# Substitutions at a nanobody interface with a Cellulomonas protein

The target was the Regulator of ribonuclease activity B domain-containing protein from Cellulomonas sp. WB94.

Target sequence: MEVGAVCPRLRPVDLESLVDQQRQKTAETWSVLLDHGLREGSPLDVETFFFADDEAAAVSLVEALAAEGTTATTESFQAKAGLFRKKTVWAVQADSALPVASLAVLADLTEAMVRQAARAGAVYDGWGAQIPES

Starting nanobody, numbered sequentially and not by an antibody scheme: QVKLQQSGGGLVQPGGSLRLSCAASESIRNFYLMGWYRQAPGNQRELVATILDDGNRLYADSVKGRFTISRDNAKNTVYLQMNNLEPGDTAVYYCNLESREDEEGDEDYWGQGTQVTVSS

Computed backbone of the complex, before any changes:
């Protein structure tokens, strides 16, 4: 079994670097959305993904998101932790309905979600959205 | 030259599930976009799902909640889990990996396609 059932908290410099990186990746994803026909300013439903190695972190994240009006759920599953070993991991998914989508709104959402994960001791794992049908 | 080996297609009844795999001959960390397209007879090839190198995921509206794209960097493989399949999902499915390019433009690589048939 691999030691590290709890994700270490990021140092402040590492967190700011992660925020900057994820904002850049959101800009790249935004460009793909535009390439496939999303119009800036239209509504967009966004799902944000996280995982945690312990239940308390997952529950804390769900509660913190709910306090800000963001619906989130969590499910546990078994993941490999080494040869012949498994550990329980909690997946968290948050749903955000954006009435007006823009790069600025998505980037700010990304930053907020990255910071929420760090505060709860969870790991941010990206976001997803639907591509408009042509 | 990157080679993509697709697997996992077939015939399934409505409501059934299939998992498509696309194994790359080199590290999928080298690719900016990794995704799945499909083409039914008489239609243009359409995007089904894509995952970006940091895990952001995009899905066609027609497959929301039913299909999940994922990757395993250790196995250099991209997956499409397809649940609650409908006859409208019948198509040839293609995996596509697209790398970041220098000033000459993007390079993209396509698998050979696999048939998915959902009986009516």
């Amino acid at each position: 079994m691999e030691v590290g059932a709890v994700c270490p908290r990021l140092r402040p410099v590492d967190l700011e670097s992660l925020v900057d990186q994820q904002r850049q990746k959101t800009a790249e994803t935004w460009s793909v959305l535009l390439d496939h026909g999303l119009r800036e300013g239209s509504p967009l439903d966004v799902e944000t993904f996280f995982f945690a190695d312990d239940e308390a972190a997952a529950v804390s994240l769900v509660e913190a998101l709910a306090a800000e009006g963001t619906t989130a759920t969590t499910e546990s599953f078994q993941a490999k932790a080494g040869l012949f070993r498994k550990k329980t991991v909690w997946a968290v998914q948050a749903d955000s309905a954006l009435p007006v989508a823009s790069l600025a709104v998505l980037a700010d959402l990304t930053e907020a979600m990255v910071r929420q994960a760090a505060r709860a001791g969870a790991v941010y794992d990206g976001w997803g959205a639907q591509i408009p049908e042509s | 030259q990157v080679k993509l080996q697709q697997s996992g297609g077939g015939l399934v009844q409505p409501g059934g599930s299939l998992r498509l795999s696309c194994a790359a001959s080199e590290s999928i960390r080298n690719f900016y976009l990794m995704g799945w397209y499909r083409q039914a007879p008489g239609n243009q090839r359409e995007l089904v799902a894509t995952i970006l190198d940091d895990g952001n995921r995009l899905y066609a509206d027609s497959v929301k909640g039913r299909f999940t794209i994922s990757r395993d960097n250790a196995k250099n493989t991209v997956y499409l889990q397809m649940n609650n399949l409908e006859p409208g999902d019948t198509a040839v499915y293609y995996c596509n990996l697209e790398s970041r390019e220098d000033e000459e433009g993007d390079e993209d690589y396509w698998g050979q396609g696999t048939q998915v048939t959902v009986s009516s």

All structures and outcomes described here were computed predictions, not measurements, and real binding may differ.

## CDR2 and its neighboring loops

For the binder carrying L58F, the predicted association with the target was strongly disfavored relative to the starting nanobody, which served as the baseline. In CDR2, L58 had nestled against target T29, V32, L33, A129 and I131, whereas the phenylalanine design could not be placed reliably on the target. This largely nonpolar patch may have had too little room for a rigid aromatic ring. The baseline kept L58.

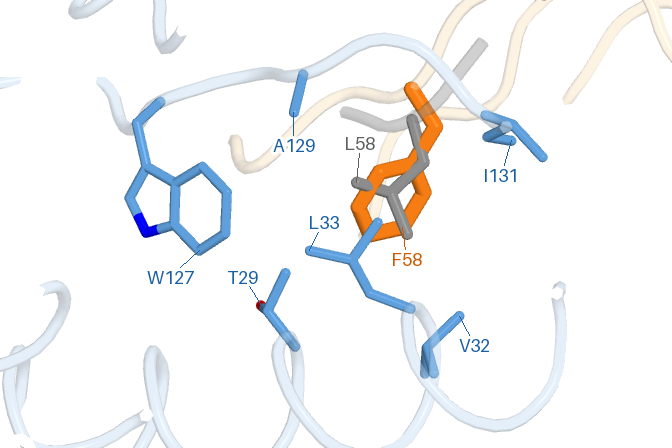
L58F beside target T29, V32, L33, A129 and I131, with the old side chain in gray, the new one in orange and target residues in blue. Only one of the repeated predictions is pictured each time, with dashes for its possible hydrogen bonds; some don't hold up in repeat predictions, and the text doesn't count them.

The prediction flagged Y32R as probably indistinguishable from the baseline. In CDR1, the binder's Y32 had only grazed target E28, and the arginine only grazed target V32. The salt bridge between binder R100 and target E28 also disappeared, without an evident net cost. Position 32 seemed peripheral in this design, and the substitution was not kept.

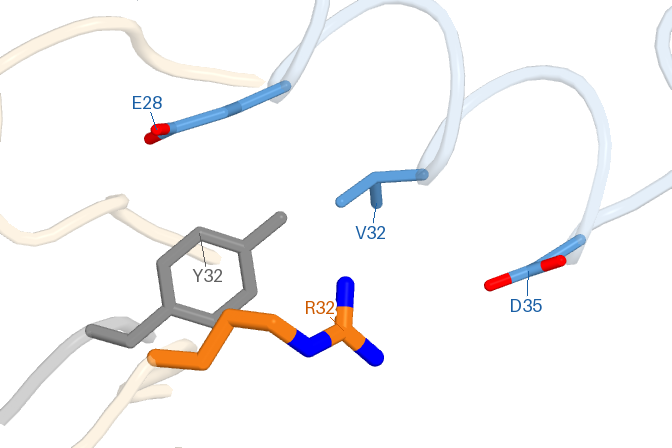
Y32R in the binder, with target E28, V32 and D35.

R100F was predicted to impair binding. This CDR3 arginine had formed a salt bridge with target E28, although it also lay near the positive charge of target K25. Phenylalanine made no lasting contact with the target. It removed the attraction along with the possible repulsion and apparently offered nothing in return, so R100 stayed.

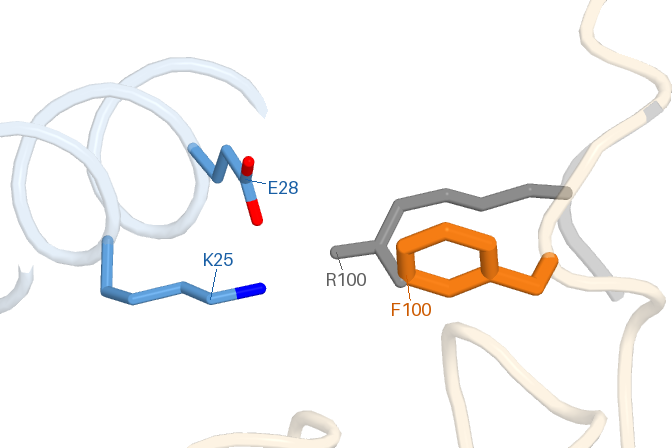
R100F in the binder, with target K25 and E28.

With N56T, the modelled association was far less favorable than that of the baseline. In CDR2, N56 had hydrogen bonded to target T29 and to the backbone of target W127 while resting against both residues. The threonine design had no dependable bound arrangement. Threonine is also polar, but its shorter, branched side chain probably could not reproduce the reach and bonding geometry of the amide. N56 was retained.

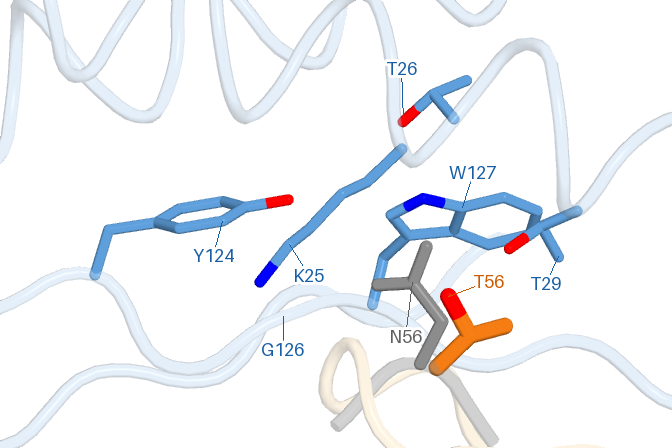
N56T in the binder, with target residues including T26, T29, G126 and W127.

L52F was flagged as probably equal to the baseline in predicted affinity. The CDR2 leucine had leaned on target T29, and phenylalanine kept that contact while also reaching target V32. There appeared to be room for a ring here, but the added contact brought no clear benefit, and the baseline kept L52.

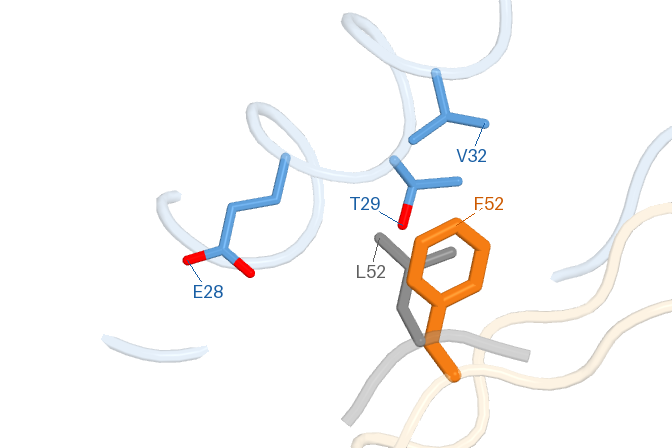
L52F in the binder, with target E28, T29 and V32.

N56D+R57G was expected to impair binding severely. Beside the hydrogen bonds of binder N56, R57 had supplied packing against target F49, a salt bridge to target D125 and a hydrogen bond to that residue's backbone. Its own backbone had paired with target W127 and A129. No convincing complex emerged after the change. Aspartate lacks the amide's hydrogen bond donor, while glycine removes a side chain and loosens the backbone, so either could have been responsible. Both were discarded.

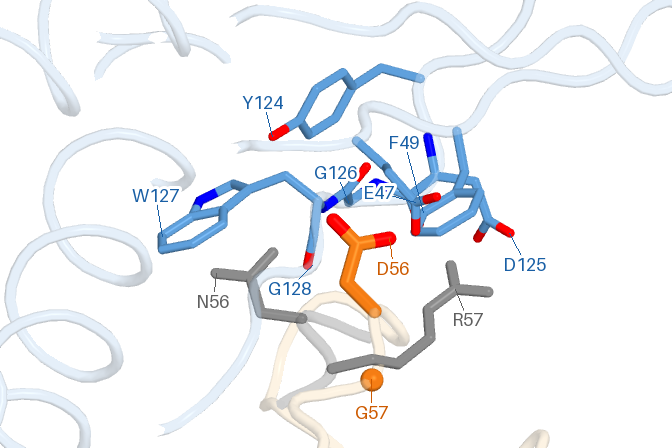
N56D+R57G overlaid on the earlier design's pose, with target residues including F49, D125 and W127.

For the binder carrying L52N, the computed association was heavily disfavored relative to the baseline. Leucine had packed against target T29, but with asparagine the binder's placement became uncertain. Since phenylalanine had been tolerated, position 52 seemed to need nonpolar bulk more than one exact shape. L52 remained.

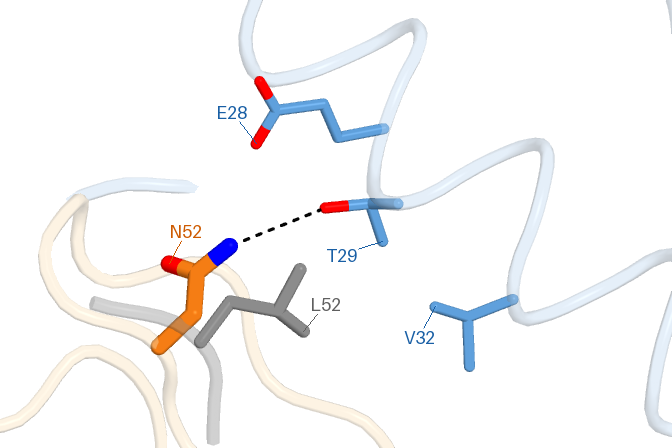
L52N in the binder, with target E28, T29 and V32.

The prediction flagged Y32N+N56Y as probably much looser than the baseline. Binder Y32 had made only glancing contact with target E28, while N56 had bridged target T29 and W127, and the new design found no well-defined position on the target. A bulky tyrosine in place of the small amide was the more plausible cause, although the paired substitutions did not isolate it. Neither was carried forward.

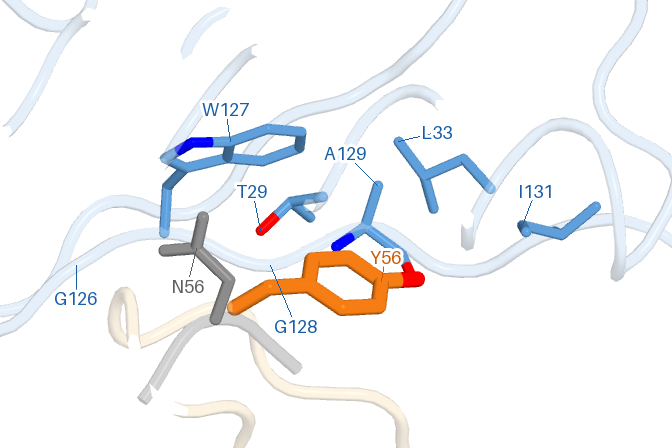
N56Y in the binder, with target residues including T29, L33, W127 and A129.

N56L+R100N probably impaired binding greatly, according to the prediction. Leucine is close to asparagine in size but cannot make its side-chain hydrogen bonds to target T29 and W127, and a neutral residue at binder position 100 cannot form a salt bridge with target E28. The modelled complex was too uncertain to show new contacts. The two effects could not be separated, though every design lacking N56 had fared badly. The baseline was unchanged.

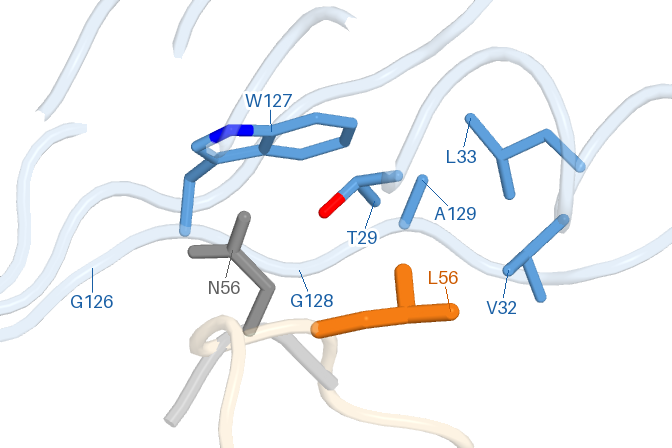
N56L in the binder, with target residues including T29, G126, W127 and G128.

## CDR2 between the target's helix and strand

For the binder carrying G55H, the predicted association was favored over the baseline. G55 in CDR2 had only brushed target D125 and W127, whereas histidine packed against D125. Glycine has no side chain to offer, so the polar ring probably filled unused space beside this acidic strand residue. G55H became part of the baseline.

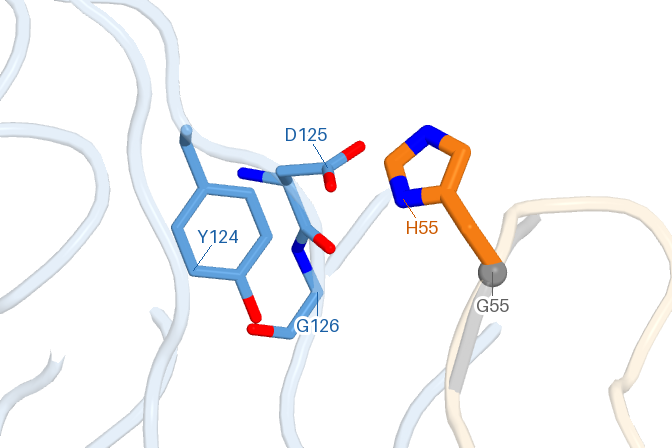
G55H in the binder, with target Y124, D125 and G126.

D54N+L58I was flagged in the prediction as probably tighter than this new baseline. Binder D54 had no persistent target contact in the G55H design, but N54 hydrogen bonded to target Q22 and lay against target K25. I58 preserved the leucine's packing with target T29, V32 and L33, though not with A129 and I131. Framework Y37 also gained a contact with target H36.

A neutral amide may have suited position 54 because it can donate as well as accept hydrogen bonds, while isoleucine kept position 58 aliphatic. Neither substitution was tested alone, so the credit belonged to the pair, and both joined the baseline.

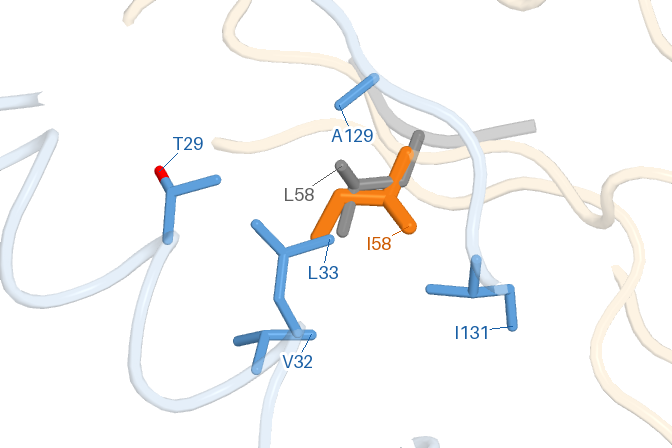
L58I in the binder, with target T29, V32, L33, A129 and I131.

## The paired strands and CDR1

Y59F was predicted to impair binding. The backbone of this CDR2 residue hydrogen bonded to the backbones of target A129 and I131 both before and after the hydroxyl was removed, and the differences lay elsewhere. Binder N54 gained hydrogen bonds to target T29 and the K25 backbone, and binder K64 gained a salt bridge to target D45. Meanwhile, binder Y37 and L52 lost their packing with target H36 and E28, respectively, and binder D53 lost its salt bridge to target K25. These mixed shifts did not clearly explain the result. Y59 was kept.

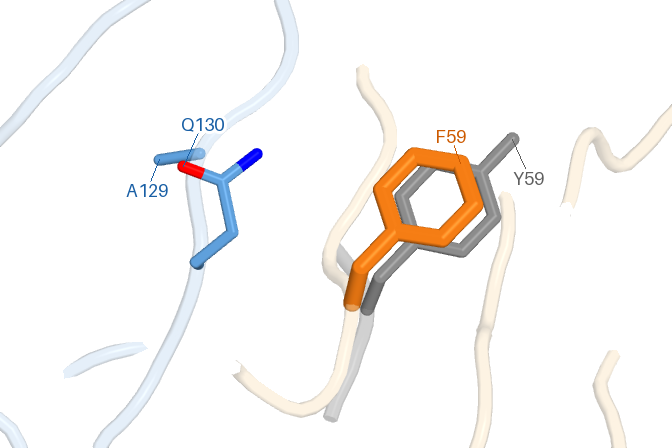
Y59F in the binder, with target A129 and Q130.

With F31P, the modelled association was more favorable than that of the baseline. Neither residue at this CDR1 position made sustained contact with the target, but the neighboring binder Y32 gained a hydrogen bond to target E28. That glutamate no longer touched binder L52 or lay close to the like charge of binder D53, although framework D72 now approached the acidic target E2. Proline restricts the backbone and may have acted indirectly by shaping the loop. F31P was added to the baseline.

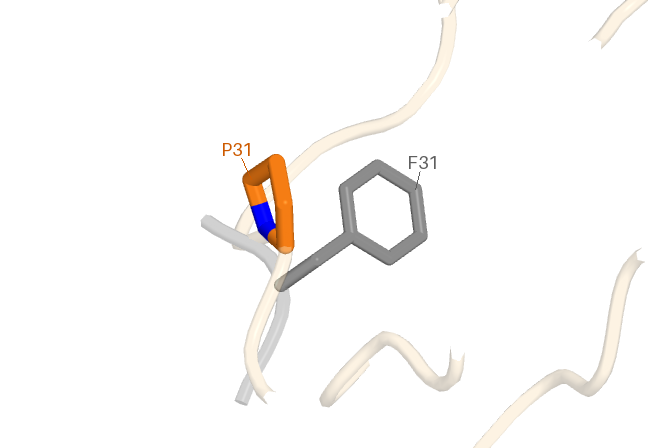
F31P in the binder, with no target residue near enough to be drawn.

The prediction flagged I58N as probably far looser than the baseline. In that baseline, binder I58 had contacted target T29, V32, L33 and I131, and the asparagine design yielded no trustworthy bound structure. Burying a polar amide against these mostly nonpolar side chains would probably cost its hydration with little compensation. Together with L58F, this suggested that both shape and hydrophobicity mattered here. I58 stayed.

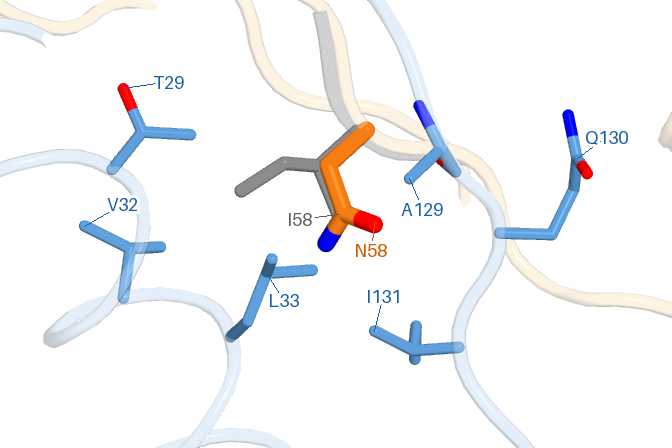
I58N overlaid on the earlier design's pose, with target residues including T29, V32, L33 and I131.

Y59F, now made in the baseline containing P31, probably made no difference to predicted binding. The backbone bonds to target A129 and I131 persisted, and binder K64 again gained a salt bridge to target D45, this time without losses elsewhere. The effect of this substitution therefore seemed to depend on the surrounding sequence. It was not adopted.

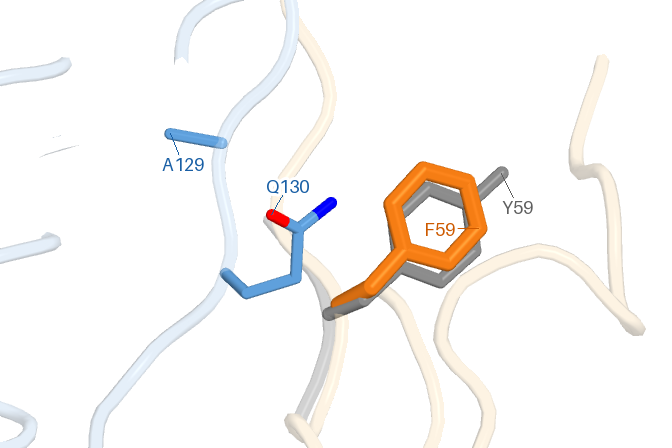
Y59F in the binder, beside target A129 and Q130.

For the binder carrying Y59K, the computed association was on par with the baseline. Lysine maintained the same backbone pairing with target A129 and I131, and binder D72 no longer sat near target E2. Tolerance of such a different side chain suggested that position 59 contributed mainly through its backbone. The baseline kept Y59.

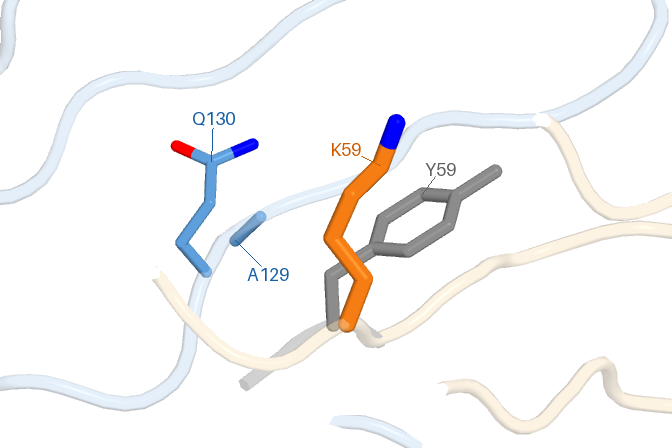
Y59K in the binder, with target A129 and Q130.

## The whole interface

The best design overall was F31P+D54N+G55H+L58I. It was predicted to bind far better than the starting nanobody, and its interface was modelled with confidence.

Final sequence: QVKLQQSGGGLVQPGGSLRLSCAASESIRNPYLMGWYRQAPGNQRELVATILDNHNRIYADSVKGRFTISRDNAKNTVYLQMNNLEPGDTAVYYCNLESREDEEGDEDYWGQGTQVTVSS

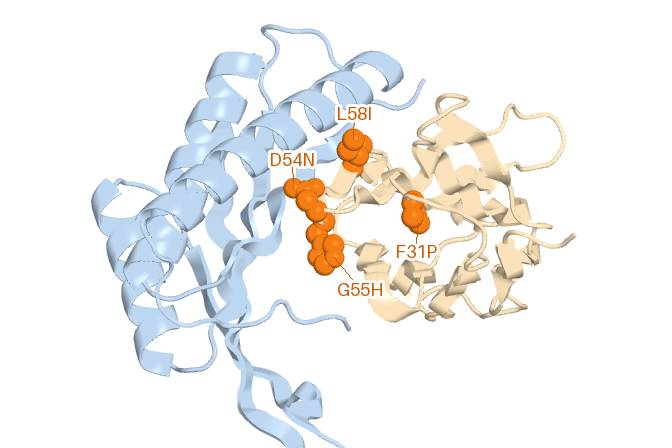
The final complex, with the target in pale blue, the binder in pale orange and the side chains of F31P+D54N+G55H+L58I as orange spheres.

## What the target's helix and strand asked of a binder

The predictions favored a CDR2 that paired with the target's strand while packing against its helix. The backbones of binder R57 and Y59 provided the pairing with target W127, A129 and I131, and the R57 side chain engaged target F49 and D125. At binder position 56, they favored asparagine, whose amide linked target T29 to the W127 backbone. Position 58 suited leucine or isoleucine against target T29, V32 and L33, while position 52 accepted either leucine or phenylalanine.

Around this core, the predictions favored histidine at binder position 55 beside target D125, proline at position 31, and asparagine at position 54 when introduced with I58. The final model also retained salt bridges from binder D53 to target K25 and from binder R100 to target E28, along with framework L47 against target H36 and I131.

The substitutions to avoid, on these predictions, were an aromatic ring or a polar amide at binder position 58, a small polar residue at 52, replacement of N56, and phenylalanine in place of R100. Changing the side chain at position 59 offered no predicted gain.